The target is the DUF2867 domain-containing protein from Nocardia.

Target sequence: MPTYELVEIPERAALARSSGTDWDYIDSYEIALPPGAPIDPRKWTRKIFFGNPFPDRECDEREHVTADVLAVLDFVVSVLVDDGTVTITSLVKYRNRWGRRYFAVVRPFHRRLVPWMLARAARSFAR

Starting minibinder sequence: LYFLLLHLVYIYIMLNDPDFADDDDAMADIMEAGGAAYQANGGSPEAFLKTAIEKYEKLKKKRQ

All structures and outcomes here are computed predictions, not experimental measurements.

## Candidate 1: Met31→Gln

Flag on Met31→Gln: predicted affinity loss relative to the starting design. In the binder's third helix, Met31 lies against target Phe50 and Trp116. Glutamine keeps only the Phe50 contact, and binder Glu32 loses its salt bridge to target Arg120. A polar amide is probably a poor partner for these aromatic rings. The starting sequence remains the working design.

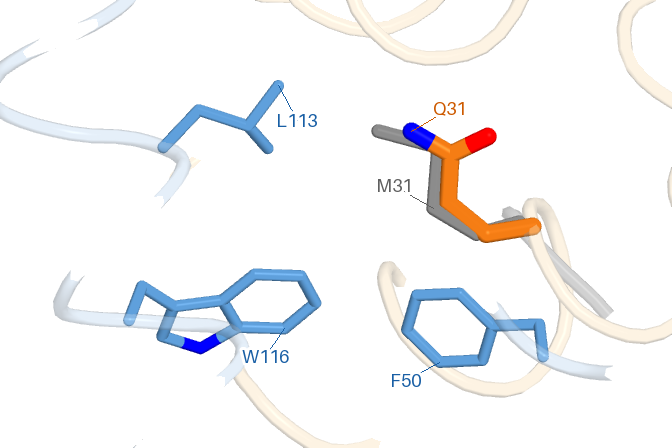
Met31→Gln beside target Phe50, Leu113 and Trp116, with the old side chain in gray, the new one in orange and target residues in blue. Here and below, any dashes link polar atoms that lie close in one sampled model; the text follows the consensus of the predictions, so the two can differ.

## Candidate 2: Phe3→Glu

The Phe3→Glu variant is predicted to bind the target worse. Phe3, in the binder's first helix, nestles among target Phe49, Phe54, Phe75, Val77, His110, Val114 and Met117. Glutamate reaches only Phe49 and Phe75, and the backbone hydrogen bond to target Asp68 disappears. The likely problem is a charge placed in a greasy pocket that it cannot fill. Phe3 stays.

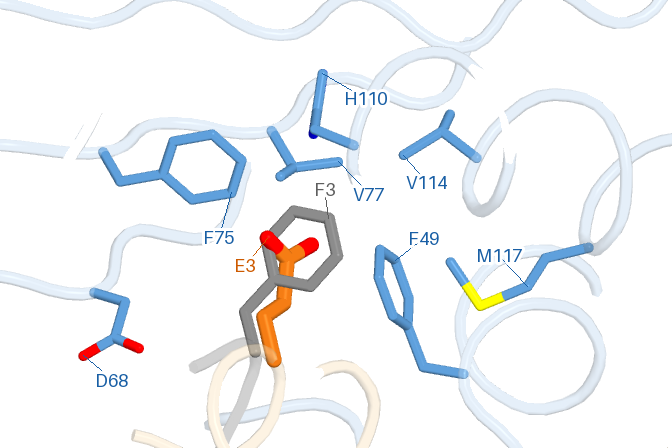
Phe3→Glu among target residues including Phe49, Phe75, Val77 and His110.

## Candidate 3: Ile11→Trp

Ile11→Trp is expected to leave the binder holding the target less tightly. Both side chains reach from the first helix to target Phe109, so the larger ring finds no new partner. The contacts do not explain the loss, and the mutation is dropped.

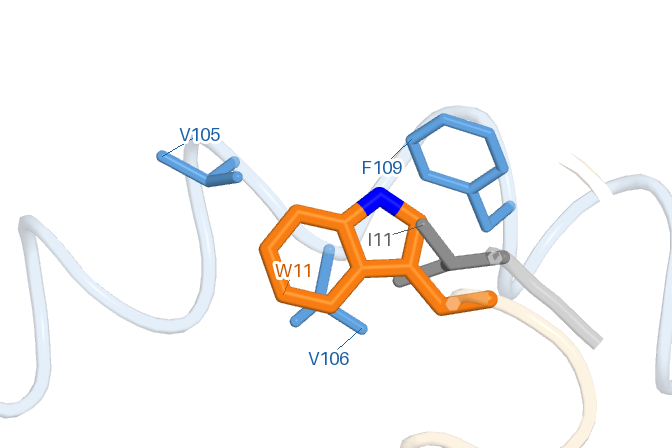
Ile11→Trp beside target Val105, Val106 and Phe109.

## Candidate 4: Met14→Ile

Flag on Met14→Ile: large predicted affinity loss. Met14, in the first helix, rests against target Phe109 and Arg112. The variant cannot be placed reliably on the target, so its contacts are unknown. Perhaps the shorter, branched isoleucine cannot follow this surface as flexible methionine does. Met14 is retained.

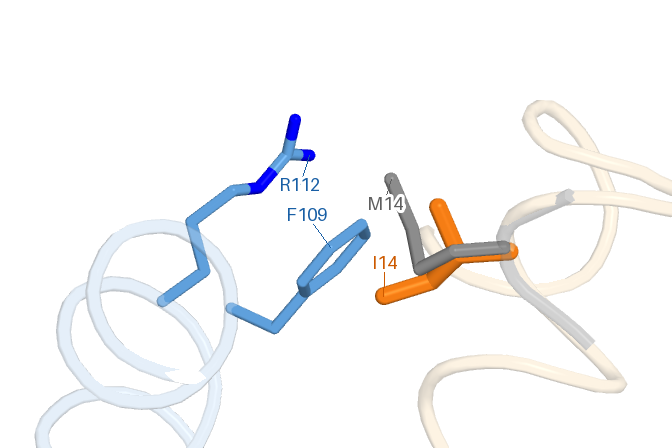
Met14→Ile laid onto the working design's pose, with target Phe109 and Arg112.

## Candidate 5: Leu1→Ile

For the Leu1→Ile variant, modelled binding is about the same. At the binder's N-terminus, isoleucine keeps the backbone hydrogen bond to target Asp68 but gives up leucine's contact with target Leu70. The salt bridge from binder Glu32 to target Arg120 also goes, suggesting that neither lost contact is critical. The working design is unchanged.

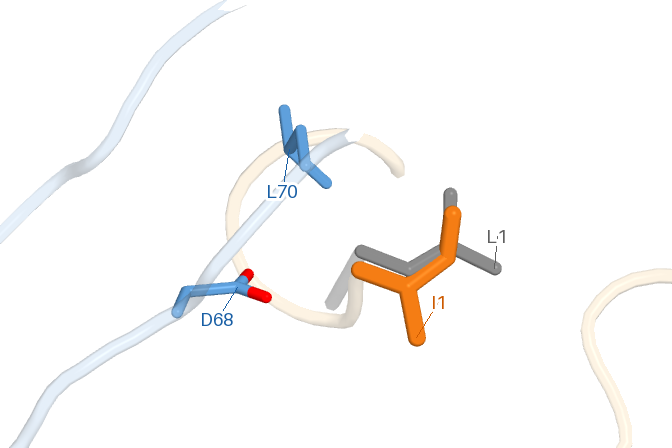
Leu1→Ile beside target Asp68 and Leu70.

## Candidate 6: Tyr10→Val

Tyr10→Val is predicted to leave the binder far more weakly attached. From the first helix, Tyr10 spans target Phe109, Arg112 and Leu113. With valine, no dependable arrangement of the complex emerges. Valine is presumably too short to cover that patch, and its branching near the backbone is not ideal in a helix. Tyr10 stays.

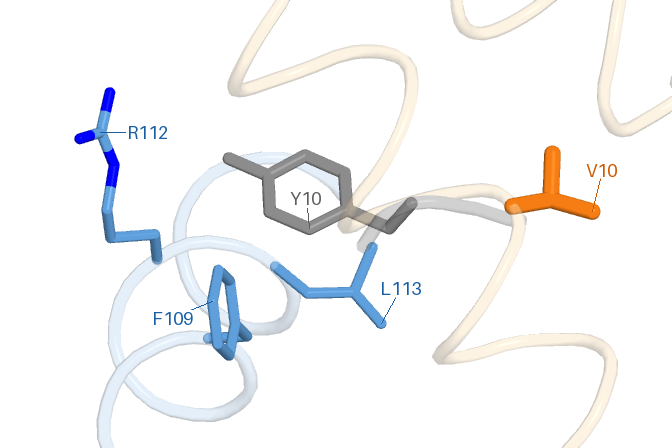
Tyr10→Val laid onto the working design's pose, with target Phe109, Arg112 and Leu113.

## Candidate 7: Leu4→Arg

Flag on Leu4→Arg: predicted affinity gain. Leu4, early in the first helix, touches target Tyr102. Arginine instead lies along the target loop at Asp68 and Leu70, forming a salt bridge with Asp68. Its long stem and positive tip plausibly suit this mix of nonpolar and acidic neighbors.

Elsewhere, binder Asp25 replaces Glu32 as the partner of target Arg120, and binder Phe3 loses its backbone hydrogen bond to Asp68. Arg4 enters the working design.

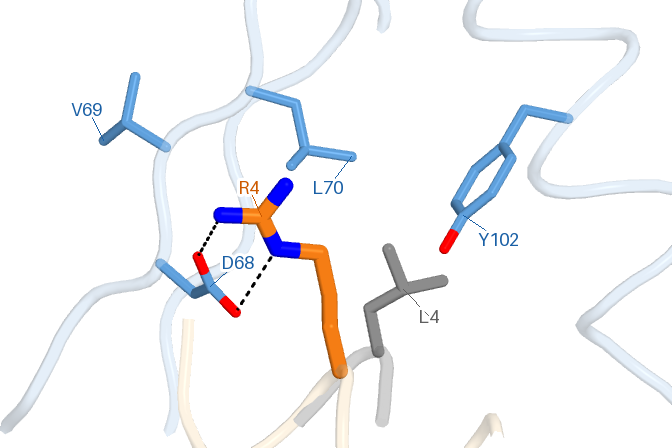
Leu4→Arg with target Asp68, Val69, Leu70 and Tyr102.

## Candidate 8: Ile11→Asp

For the Ile11→Asp variant, computed binding is weaker than for the new working design. Aspartate still touches target Phe109, but a carboxylate is probably a poor match for that ring. Farther off, binder Arg4 loses its salt bridge to target Asp68, and binder Phe3 parts from target Val77. Ile11 is kept.

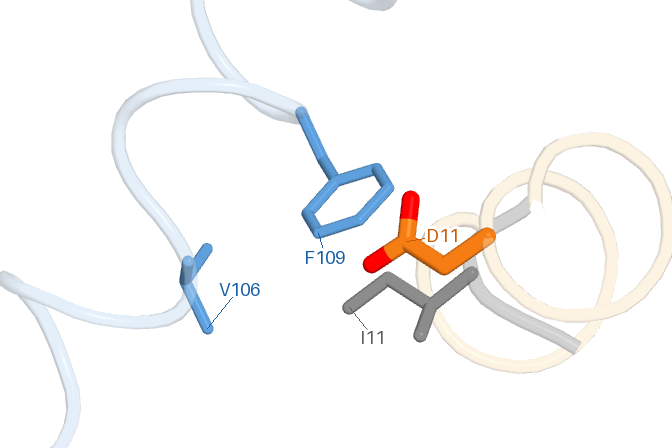
Ile11→Asp beside target Val106 and Phe109.

## Candidate 9: Tyr2→Asn and Met31→Phe

Together, Tyr2→Asn and Met31→Phe are expected to make the binder hold the target more tightly. In the binder's N-terminal loop, Tyr2 touches target Phe49 and Phe54 and hydrogen-bonds to the Phe49 backbone, whereas asparagine sits against target Asp68. Phe31 keeps methionine's partners, target Phe50 and Trp116, and binder Glu32 regains its salt bridge to target Arg120.

A rigid ring may fit those aromatic partners better, but neither mutation is tested alone, so the credit cannot be assigned. Both are carried forward.

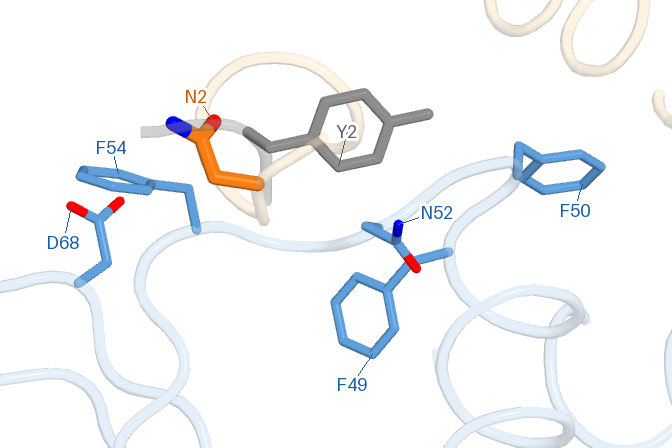
Tyr2→Asn with target Phe49, Phe50, Asn52, Phe54 and Asp68.

## Candidate 10: Phe3→Tyr and Ile11→Leu

Flag on Phe3→Tyr with Ile11→Leu: large predicted affinity loss. Tyr3 hydrogen-bonds to target His110 and gains contacts with Pro53, Phe54 and Leu113, but leaves Val77 and Met117. Binder His7 loses its own hydrogen bond to His110, while Leu11 touches target Phe109 as isoleucine does. The added hydroxyl may reseat the ring in its pocket, though the leucine could share the blame. Neither is kept.

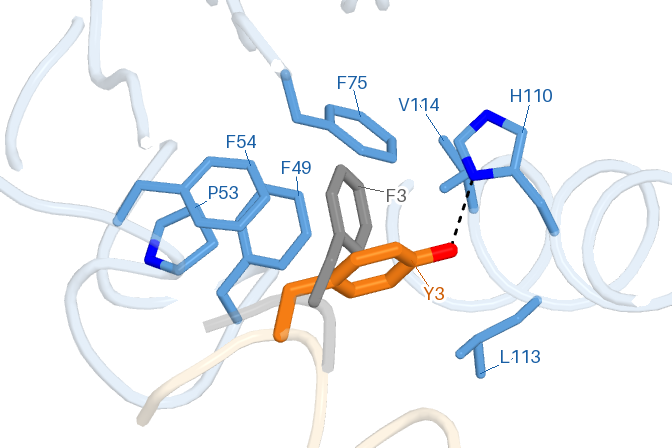
Phe3→Tyr among target residues including Phe49, Pro53, Phe75 and His110.

## Candidate 11: Ala28→Trp and Phe31→Val

For the variant with Ala28→Trp and Phe31→Val, predicted binding is about the same. In the third helix, Ala28 touches target Trp116 and Arg120, while tryptophan reaches Phe109, Arg112, Leu113 and Trp116. Val31 keeps target Phe50 and Trp116 and adds Leu113. The binder shifts, and its Leu6 leaves target Phe49 and Met117. Gains and losses may simply cancel, and the pair is not adopted.

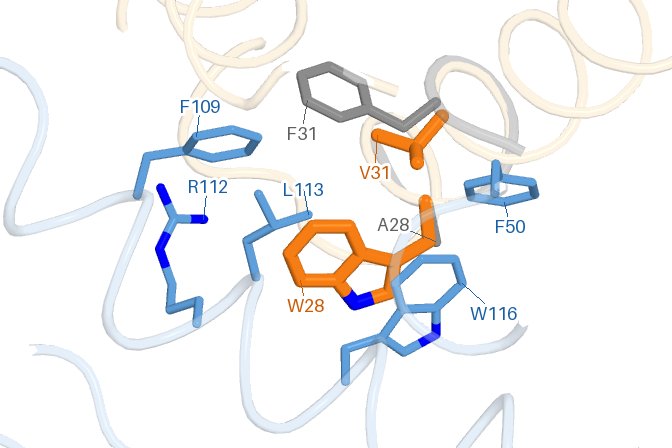
Ala28→Trp and Phe31→Val, with the old binder laid onto the new pose, beside target Phe50, Phe109, Arg112, Leu113 and Trp116.

## Candidate 12: Tyr10→Asn and Phe31→Leu

Tyr10→Asn with Phe31→Leu is predicted to loosen binding greatly. Asn10 hydrogen-bonds to the backbone of target Phe109 and still touches Leu113, but tyrosine's packing against Phe109 and Arg112 is gone. Leu31 loses target Trp116 and only grazes Phe50, Leu113 and Met117. Removing both rings probably leaves nonpolar surface poorly covered, although their shares cannot be separated. The working design keeps both rings.

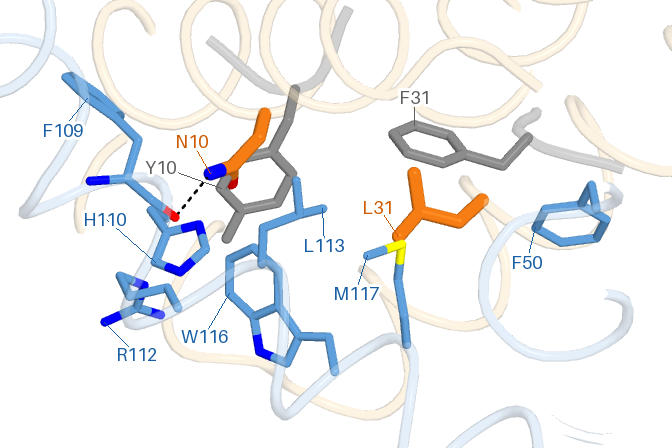
Tyr10→Asn and Phe31→Leu with target residues including Phe50, Phe109, Leu113 and Trp116.

## Candidate 13: Gly35→Ala

Flag on Gly35→Ala: predicted affinity gain. Gly35, in the third helix, hardly reaches target Phe50, whereas alanine settles against it. The methyl group probably fills a small gap, and alanine also favors a helix more than glycine does.

New backbone hydrogen bonds join binder Leu1 to target Phe49 and Phe50, and binder Phe3 to target Pro53, although binder Arg4 leaves target Leu70. Ala35 joins the working design.

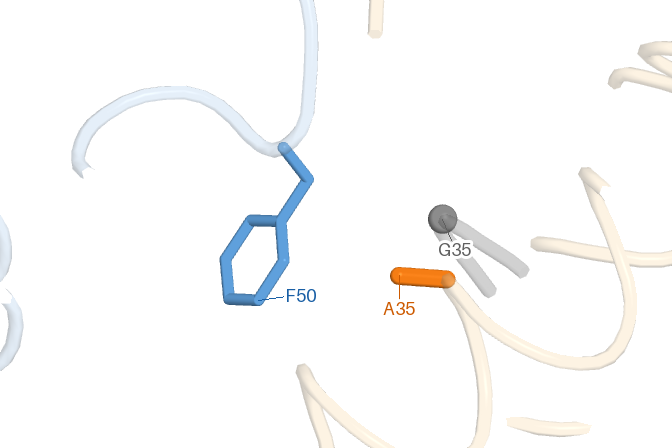
Gly35→Ala beside target Phe50.

## Candidate 14: Leu15→Tyr

The Leu15→Tyr variant is modelled as binding about equally well. In the working design, Leu15 of the first helix touches target Phe109. Tyrosine makes no consistent contact, while binder Tyr10 gains a hydrogen bond to target Arg112. Position 15 appears peripheral, and leucine stays.

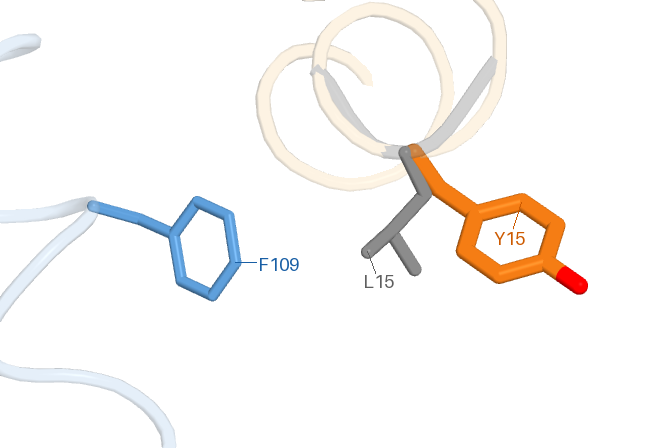
Leu15→Tyr with target Phe109.

## Candidate 15: Tyr10→Arg

Tyr10→Arg is expected to leave the binder with a much weaker grip. Arginine keeps the contact with target Leu113, loses Phe109 and brings its positive charge close to target Arg112. Binder Met14 also loses touch with Arg112. Repulsion probably contributes, but the valine and asparagine candidates point to the missing ring as a common cause. The mutation is rejected.

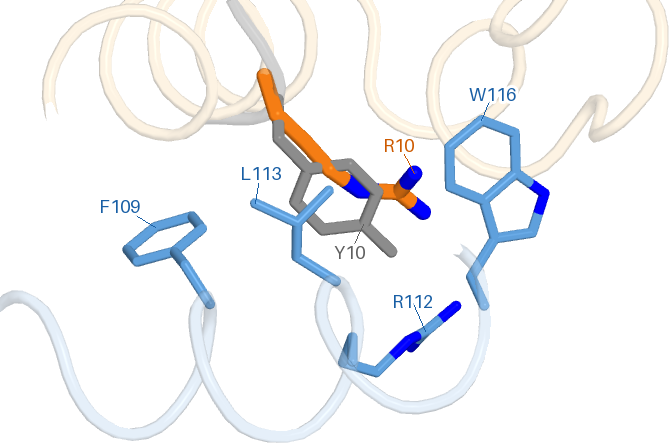
Tyr10→Arg with target Phe109, Arg112, Leu113 and Trp116.

## Candidate 16: Asp24→Gly

Flag on Asp24→Gly: large predicted affinity loss. Early in the third helix, Asp24 touches target Met1 and hydrogen-bonds to target Trp116. Glycine merely brushes Trp116, and binder Leu1 loses its backbone hydrogen bonds to target Phe49 and Phe50. Removing a partner for the indole NH may be costly, as may a more flexible helix. Asp24 is retained.

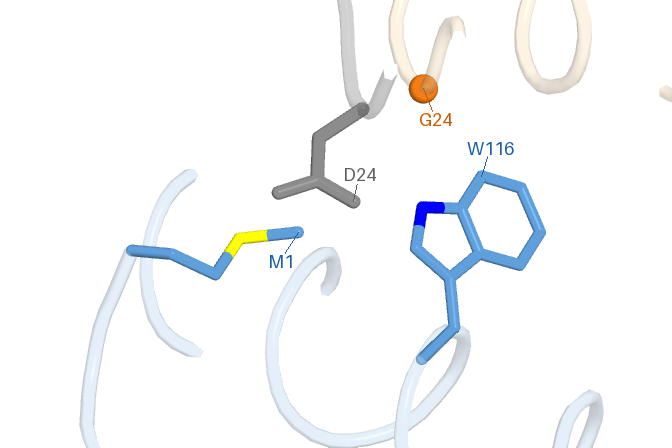
Asp24→Gly beside target Met1 and Trp116.

## Candidate 17: Leu15→Lys

For the Leu15→Lys variant, computed binding is essentially unchanged. Lysine gives up target Phe109 and finds no stable partner. The binder's N-terminus also trades backbone hydrogen bonds with target Phe49 and Phe50 for bonding to Asp68. As with tyrosine, the contact at position 15 seems dispensable. The working design stays as it is.

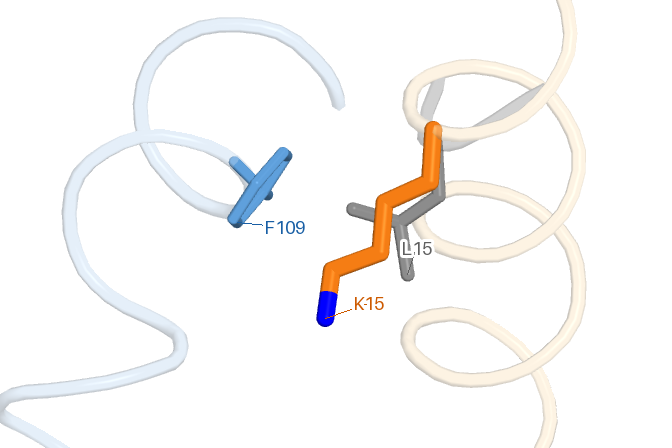
Leu15→Lys with target Phe109.

## Candidate 18: His7→Ile

His7→Ile is predicted to leave binding about as tight as before. His7, in the first helix, touches target Val106, His110 and Leu113 and hydrogen-bonds to His110. Isoleucine meets target Phe109 and Leu113, while binder Phe3 exchanges target Phe75, Val77 and His110 for Leu113. New nonpolar packing may offset what is lost. His7 is kept.

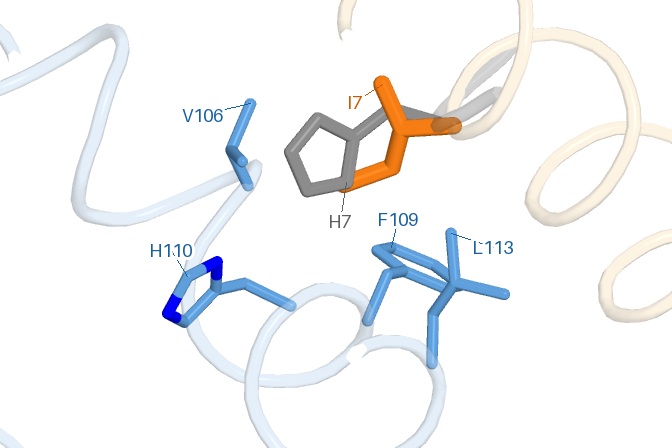
His7→Ile with target Val106, Phe109, His110 and Leu113.

## Candidate 19: Asp22→Glu

Flag on Asp22→Glu: no clear change in predicted affinity. From the binder's second helix, either acid forms a salt bridge with target Arg112. The flexible arginine presumably accommodates the extra length. The mutation is not carried forward.

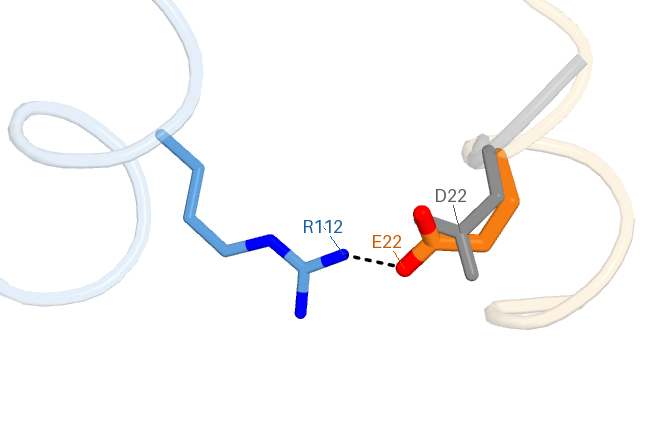
Asp22→Glu beside target Arg112.

## What the target wants from a binder

The best design overall is candidate 13, which carries Tyr2→Asn, Leu4→Arg, Met31→Phe and Gly35→Ala. It is predicted to bind far better than the starting design, and its interface is modelled with confidence.

Final sequence: LNFRLLHLVYIYIMLNDPDFADDDDAMADIFEAGAAAYQANGGSPEAFLKTAIEKYEKLKKKRQ

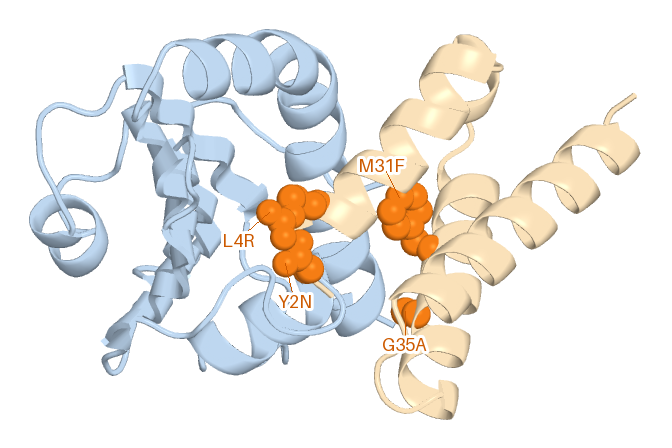
The final complex, with the target in pale blue, the binder in pale orange and side chains that differ from the start as orange spheres.

The predictions favor a largely hydrophobic face fitted to the target's aromatic residues. On the binder's first helix, that means phenylalanine at position 3 for the target pocket around Phe49, Phe75 and Val114. It also means an aromatic Tyr10, a medium-sized nonpolar Ile11 and a flexible Met14 around target Phe109.

On the third helix, they favor Asp24 as a hydrogen-bond partner for target Trp116, a large nonpolar residue at position 31 against target Phe50 and Trp116, and alanine over glycine at position 35. Binder Phe31 is supported only jointly with Asn2. Binder Arg4 improves predicted binding when introduced, although its salt bridge to target Asp68 is not among the final contacts. Binder positions 1, 7, 15 and 22 tolerate the substitutions tried.

The predictions argue against acids at binder positions 3 and 11, tryptophan at 11, isoleucine at 14, glycine at 24 and glutamine at 31. They also strongly disfavor giving up the ring at position 10, whether for a small side chain or for a positive charge beside target Arg112.